# A nanobody against prefoldin subunit 1

The starting design is a nanobody that lies across helices of prefoldin subunit 1 from a flowering plant (Magnoliopsida), using all three CDR loops and part of its framework. Every structure and binding verdict here comes from computation, not experiment.

Target: MADEANRTAFMEIQGHMIETTGKLKQVQNQMRNKEGEKKRAFLTLEELRQLSDDTNTYKSIGRTRFVLEPKSALMSEQEQKLKDSEAAIAGLQTSKEYLEKQMAEVENNLRELLQQDPGLARQIMSMTVM

Starting binder: QVQLQESGGGLVQAGGSLRLSCAASGSTLSIFFMGWYRQAPGKEREQVAGIILKGVPVYADSVKGRFTISRDNDTVYLQMNSLKPEDTAVYYCAAIEFVSIPKHGSYTYWGQGTQVTVSS

Predicted structure:
């Protein structure tokens, strides 16, 4: 009677959780990468600030080629990288918050299903003995 | 991979209390269930309590009203009050994650177990 419908509902909730969790993992990985870019830009700026203004500084333009580039230009490039990574992190944070709300929806749907079918909770607990 | 570490077991007199904890580490994002199971010598492992995401906890009839399960992020706690000698067992933490490839399925992880002994 309700067993097939409840099993189907559980499978749909499971699918929604898998998809949402996968997207959350992807967003979290992207955030870690951008945090690393941000940290490297910040640390590079700190190192450049410690150099005297008469220090020759160079930018790589290839694997074996370097050109003289003023300290101020290198700092400007790193400041732009810092800004860009901060903006990317903010966008990723918004995506993360949306996906967390979707996970809360999954939890609510599962709670409602378990209230309708208390035997399903026992079935979930029995999955560990298989 | 997910690793589970239990703690909080020990020896206690009947009527006493213990608090078990289980910390999950590793790739924990897709864990949808964490719970406690116990096994006394010569008996089958039995369900004690579990919690689905941060949803409604589930209890075995033998522990309702005495045990309380809660979850804080990747750590689950089992507060055991009014302990009886019949509660003596090795208590195992378990976690279930959903997996997607190639089809929806699940995988179960087990902790090492923690001994709870209730003396009369």
């Amino acid at each position: 009677m309700a067993d097939e419908a409840n099993r189907t509902a559980f499978m749909e909730i499971q699918g929604h959780m898998i998809e949402t969790t996968g997207k959350l993992k992807q967003v979290q990985n992207q955030m870690r990468n951008k945090e690393g870019e941000k940290k490297r830009a910040f640390l590079t700026l700190e190192e450049l600030r410690q150099l005297s203004d008469d220090t020759n500084t160079y930018k790589s333009i290839g694997r074996t080629r370097f050109v003289l580039e003023p300290k101020s230009a290198l700092m400007s490039e790193q400041e732009q990288k810092l800004k860009d990574s901060e903006a990317a992190i903010a966008g990723l944070q918004t995506s993360k918050e949306y996906l967390e709300k979707q996970m809360a929806e999954v939890e609510n749907n599962l709670r409602e299903l378990l209230q309708q079918d208390p035997g399903l909770a026992r079935q979930i607990m029995s999955m560990t003995v298989m | 991979q997910v690793q589970l570490q239990e703690s909080g077991g020990g020896l206690v007199q009947a009527g006493g209390s213990l608090r078990l904890s289980c910390a999950a580490s590793g790739s924990t994002l897709s864990i949808f269930f964490m719970g406690w199971y116990r096994q006394a010598p010569g008996k089958e492992r039995e369900q004690v309590a579990g919690i689905i995401l941060k949803g409604v906890p589930v209890y075995a009839d033998s522990v309702k009203g005495r045990f309380t399960i809660s979850r804080d992020n990747d750590t689950v706690y089992l507060q055991m009050n009014s302990l009886k000698p019949e509660d003596t067992a090795v208590y195992y933490c378990a976690a279930i994650e959903f997996v997607s490839i190639p089809k929806h399925g699940s995988y179960t992880y087990w902790g090492q177990g923690t001994q709870v002994t209730v003396s009369s």

Numbering runs sequentially along each chain, without an antibody scheme. CDR1 reaches from the target's Met17 and Lys25 to its Met125, CDR2 covers its Glu107 to Met125 stretch, and CDR3 lies near its Ile18 and Thr128. Each mutant changes one binder residue in the incumbent, the best design so far.

## Hydrophobic contacts and the CDR3 edge

Leu53 in CDR2 rests against the target's Met17 and Glu107. Is L53Y predicted to gain or lose affinity?

Result: It loses affinity. The mutant cannot be placed reliably, so no contacts explain the loss, though a rigid ring may be too bulky here.

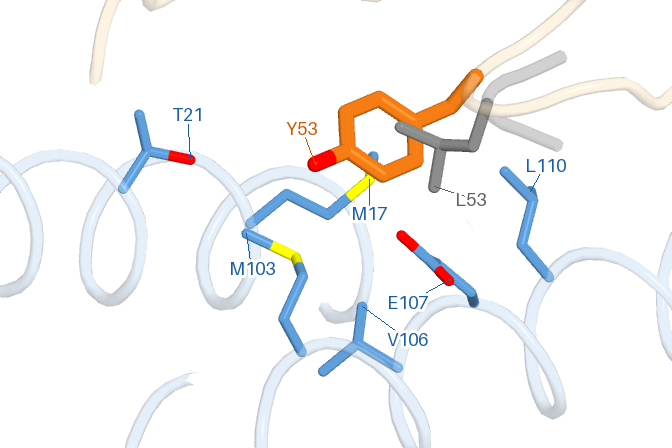
L53Y near target Met17, Glu107 and Leu110, with the old side chain gray, the new one orange and target residues blue. In every panel, a dashed line is a polar contact in that particular model; a bond that most other predictions lack is treated as absent in the text.

Phe32 in CDR1 touches the target's Met17 and Ile124. Is F32L predicted to bind more strongly?

Result: No, it appears to bind more weakly. Its position on the target is uncertain; perhaps leucine cannot fill the space the ring covers.

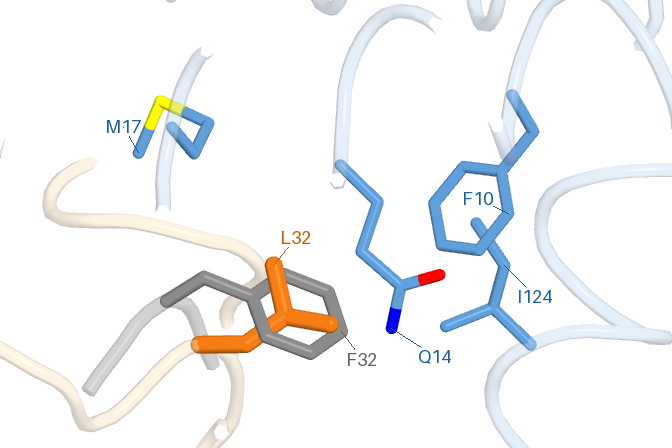
F32L near target Met17 and Ile124.

Thr108 in CDR3 leans on the target's Thr128. Is T108S a poorer binder in the model?

Result: No, an equivalent one. Serine only grazes Thr128, while the binder's Phe98 picks up target Met127. The lost methyl group seems dispensable.

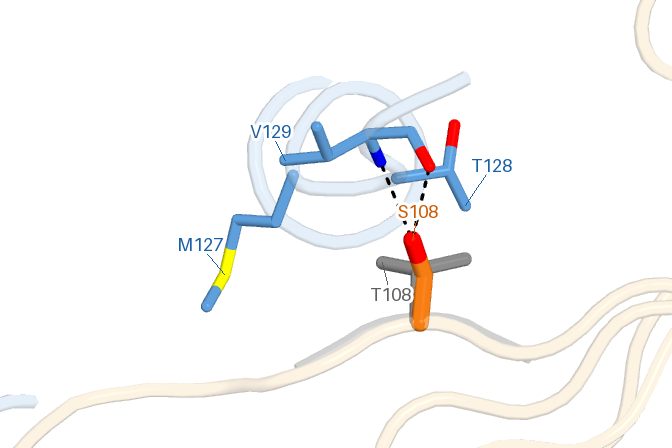
T108S near target Met127, Thr128 and Val129.

Consider F98Y, in CDR3, where phenylalanine nestles among the target's Phe10, Gln14, Met17 and Ile18. Does it raise, lower or preserve predicted binding?

Result: It lowers it, and no trustworthy arrangement emerges. An added hydroxyl may be costly in this largely nonpolar patch.

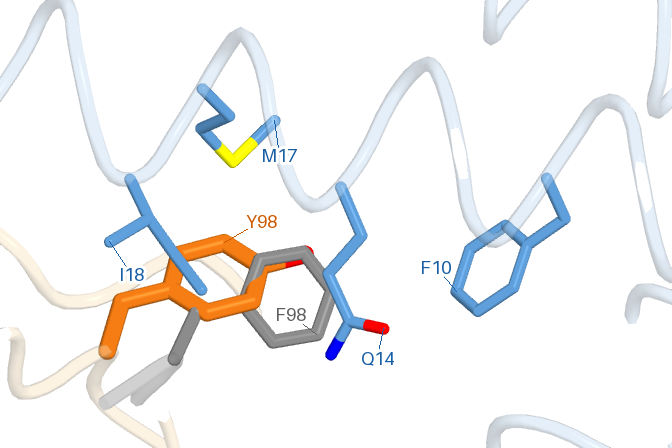
F98Y near target Phe10, Gln14, Met17 and Ile18.

## The CDR2 face and the CDR3 tip

Gly55 in CDR2 hydrogen-bonds through its backbone to the target's Glu107. Does G55D gain or lose predicted affinity?

Result: It gains a great deal and becomes the incumbent. Asp55 forms a salt bridge with target Arg111, replacing the backbone bond. The binder's Leu53 moves from target Met17 toward Arg111, and its Val58 reaches target Arg122. The charge pair probably anchors the loop, although the accompanying shifts may contribute.

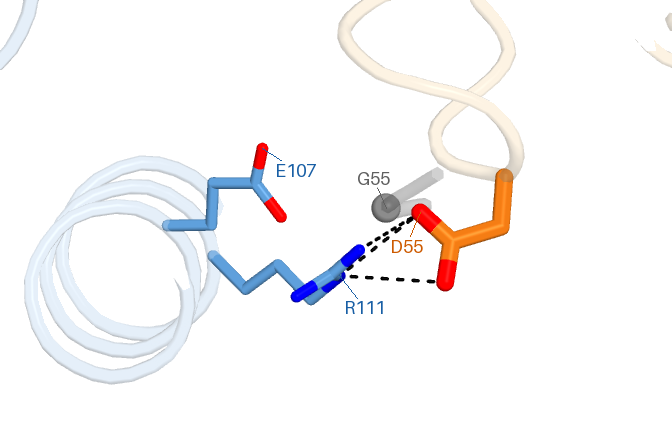
G55D near target Glu107 and Arg111.

With Asp55 in place, the binder's Leu53 lies against the target's Glu107, Leu110 and Arg111. Is L53G expected to bind more strongly?

Result: No, far more weakly. Glycine keeps no lasting contact, and the binder's Phe98 loses target Met17. Together with the tyrosine mutant, this suggests a site suited to a medium-sized aliphatic side chain.

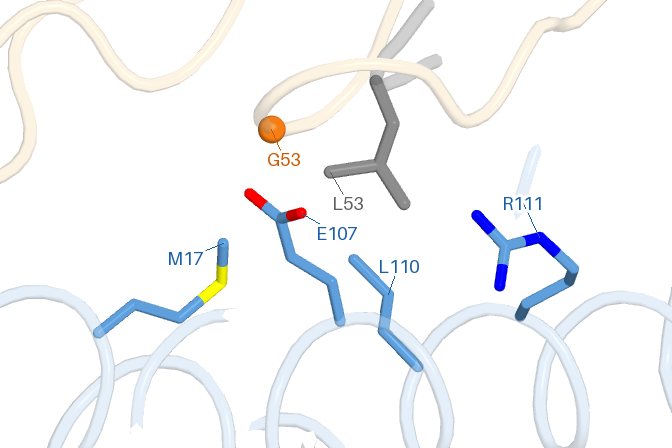
L53G near target Glu107, Leu110 and Arg111.

Ser100 in CDR3 just brushes the target's Ile18. Is S100D predicted to be a poorer binder?

Result: No, an equivalent one. Aspartate settles against Ile18 but finds no charged partner. The binder's Gly105 gains a hydrogen bond to target Gln14 while its Ser30 loses one to target Lys25, perhaps an even trade.

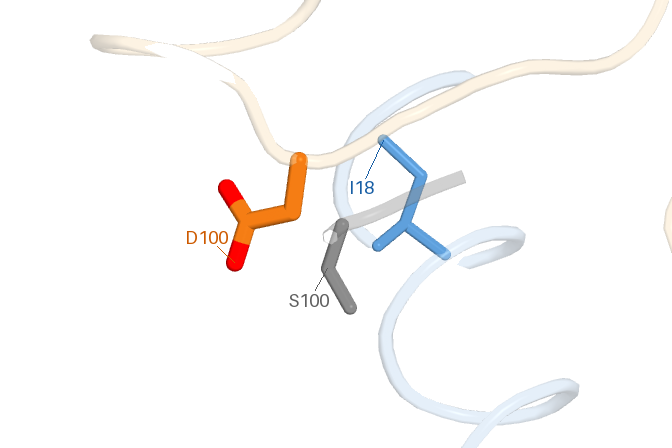
S100D near target Ile18.

Consider G50K, in CDR2, where glycine scarcely reaches the target's Met125. Does it raise, lower or preserve computed binding?

Result: It lowers it sharply. Lysine lies along Met125 and hydrogen-bonds to its backbone, but the binder's Tyr37 loses its own bond there and CDR1 contacts rearrange. A long, charged side chain probably crowds this hydrophobic region, at a cost the new contacts cannot repay.

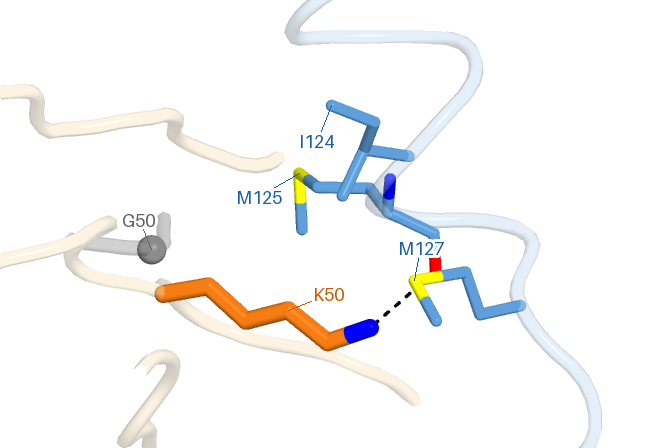
G50K near target Ile124, Met125 and Met127.

The binder's Asp55 pairs with the target's Arg111. Would D55S gain or lose affinity in the prediction?

Result: It loses affinity. Serine still hydrogen-bonds to Arg111, but the salt bridge is gone, as is the contact from the binder's Leu53 to that arginine. Aspartate outperforms both glycine and serine, which points to the negative charge as the useful feature.

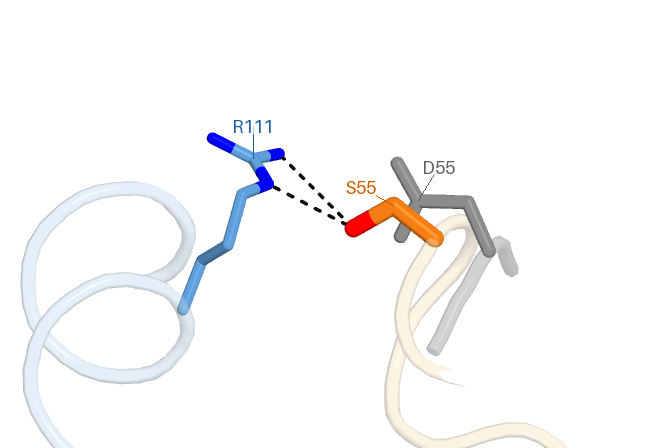
D55S near target Arg111.

## Around the target's Met125 and Met17

Phe33 in CDR1 sits against the target's Ile124 and Met125. Is F33G predicted to bind more strongly?

Result: No, it appears comparable. Glycine makes no stable contact. The binder's Ile52 and Ile96 take up Met125 as its Tyr37 and Gln47 let go, so neighbours seem able to compensate for the missing ring.

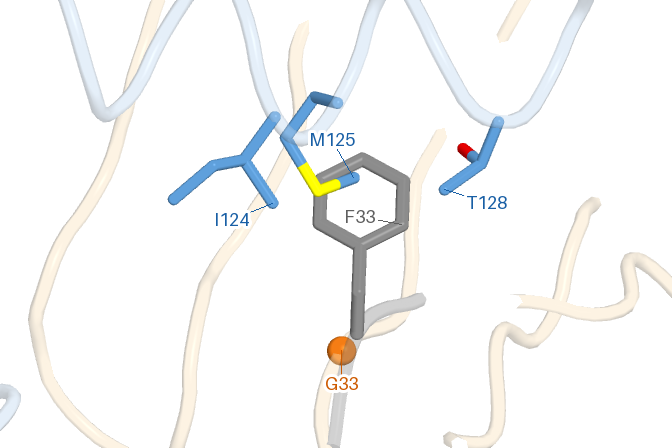
F33G near target Ile124, Met125 and Thr128.

The binder's Phe98 now touches the target's Gln14, Met17 and Ile18. Is F98E expected to be a poorer binder than the incumbent?

Result: Yes, a poorer one. Glutamate keeps only Met17 and comes close to the target's Glu107, also negative. Lost hydrophobic contact and repulsion are both plausible causes. As with tyrosine, added polarity appears unwelcome.

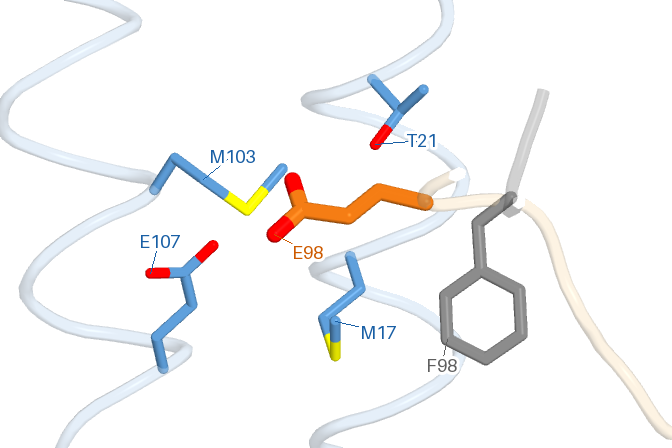
F98E near target Met17 and Glu107, with the old binder laid onto the new pose.

Consider V58I, in CDR2, where valine meets the target's Ala121, Arg122 and Met125. Does it raise, lower or preserve predicted binding?

Result: It preserves it. Isoleucine touches the same residues, although the binder's Asp61 loses its salt bridge to Arg122. Either branched side chain seems to serve.

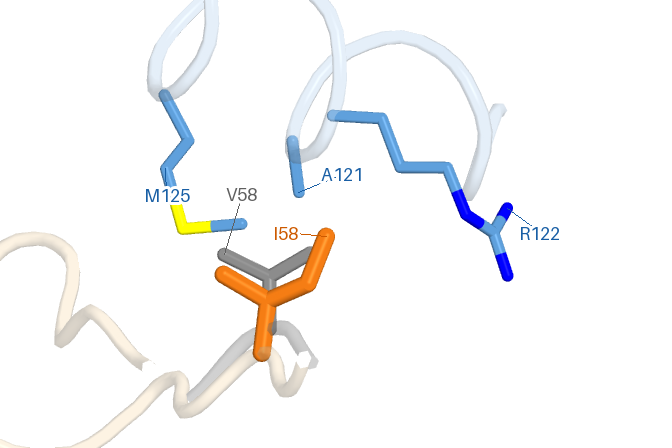
V58I near target Ala121, Arg122 and Met125.

## CDR1 and the CDR3 rim

Leu29 in CDR1 lies along the target's Thr21, Leu24 and Lys25. Does L29I gain or lose modelled affinity?

Result: Neither. Isoleucine retains only Lys25, suggesting that the other contacts contribute little.

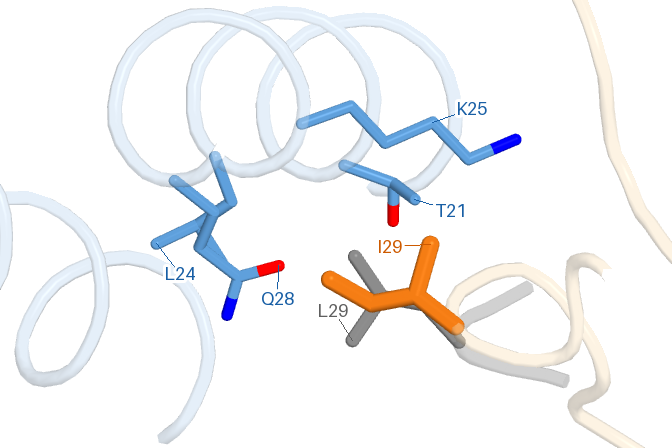
L29I near target Thr21, Leu24 and Lys25.

Ser106 in CDR3 makes glancing contact with the target's Gln14 and Met127. Is S106D predicted to bind more strongly?

Result: No, it appears to bind more weakly. Aspartate finds no regular partner, and the binder's Phe98 loses target Gln14 while its Phe33 loses target Ile124. An unpaired charge may unsettle the loop, but the contacts do not establish the cause.

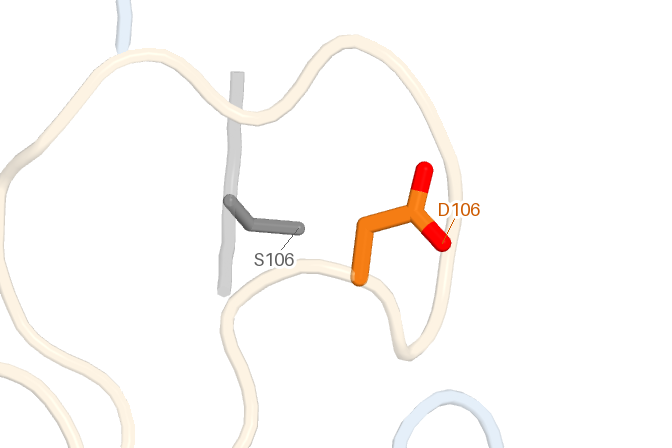
S106D, with the old binder laid onto the new pose and no target residue close enough to draw.

His104 in CDR3 rests on the target's Ile18. Is H104R a poorer binder by prediction?

Result: No, an equivalent one. Arginine keeps the Ile18 contact and forms no salt bridge, so its charge apparently adds little.

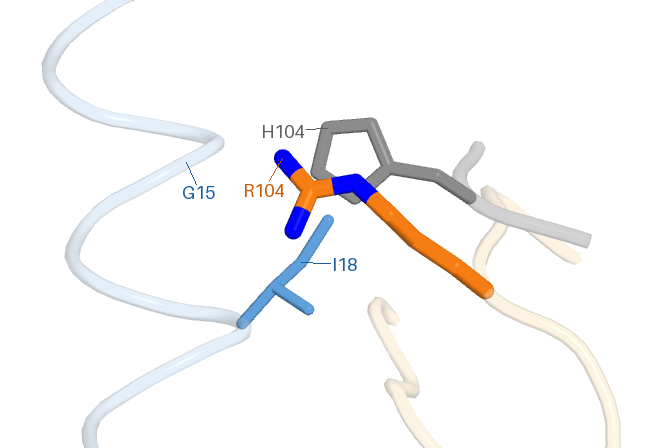
H104R near target Gly15 and Ile18.

Consider L29Y, replacing the leucine beside the target's Thr21, Leu24 and Lys25. Does it raise, lower or preserve expected binding?

Result: It preserves it. Tyrosine keeps Lys25 and hydrogen-bonds to target Gln28, but gives up Thr21 and Leu24, and the binder's Ser30 loses its bond to Lys25. This position appears to tolerate several shapes.

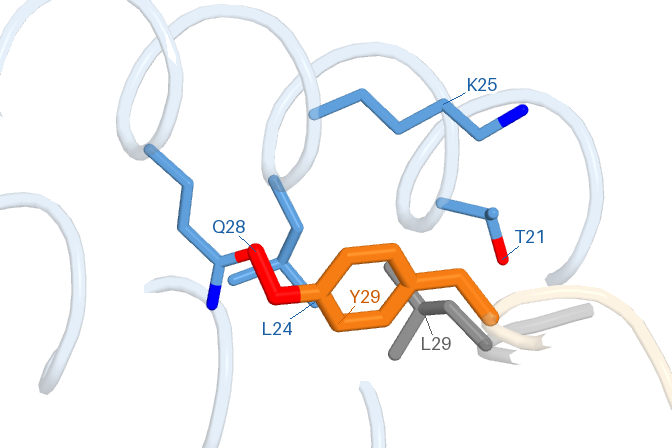
L29Y near target Lys25 and Gln28.

The binder's Phe33 still contacts the target's Ile124 and Met125. Is F33I predicted to gain or lose affinity?

Result: It gains affinity and becomes the incumbent. Isoleucine keeps Met125. The binder's Phe32 moves from target Ile124 to Met17 and Met103, and its Glu97 forms a salt bridge with target Lys25, though its Tyr37 releases Met125.

Since glycine only matches phenylalanine, isoleucine may offer useful hydrophobic contact without the ring's bulk. Similar shifts occur in the unfavorable G50K mutant, so they alone cannot explain the gain.

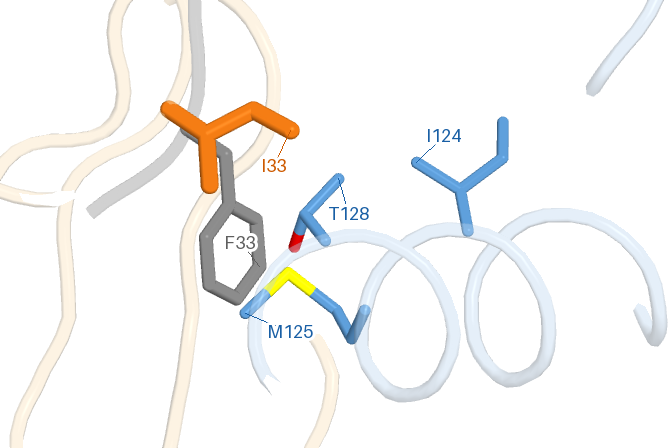
F33I near target Ile124, Met125 and Thr128.

## What the target wants

The best design carries G55D+F33I. It is predicted to bind far better than the starting design, with moderate confidence in the modelled interface.

Final binder: QVQLQESGGGLVQAGGSLRLSCAASGSTLSIFIMGWYRQAPGKEREQVAGIILKDVPVYADSVKGRFTISRDNDTVYLQMNSLKPEDTAVYYCAAIEFVSIPKHGSYTYWGQGTQVTVSS

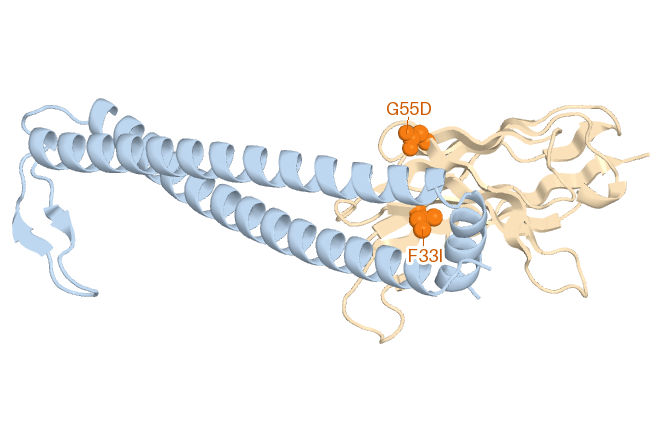
The final complex, with the target pale blue, the binder pale orange and the side chains changed from the start as orange spheres.

The predictions favor a hydrophobic interface with a well-placed charge pair. In CDR2, they favor aspartate at binder position 55, facing the target's Arg111, and leucine at 53, against the target's Glu107, Leu110 and Arg111. They favor phenylalanine at binder positions 32 and 98, around the target's Met17, and the smaller, branched isoleucine at 33, against its Met125.

Binder positions 29, 58, 100, 104 and 108 tolerate the changes tried, without predicted benefit. The predictions argue against a ring or glycine at 53, a smaller side chain at 32, polarity at 98, lysine in place of Gly50 and aspartate at 106. Added charge pays off in these models only where it meets an opposite charge on the target.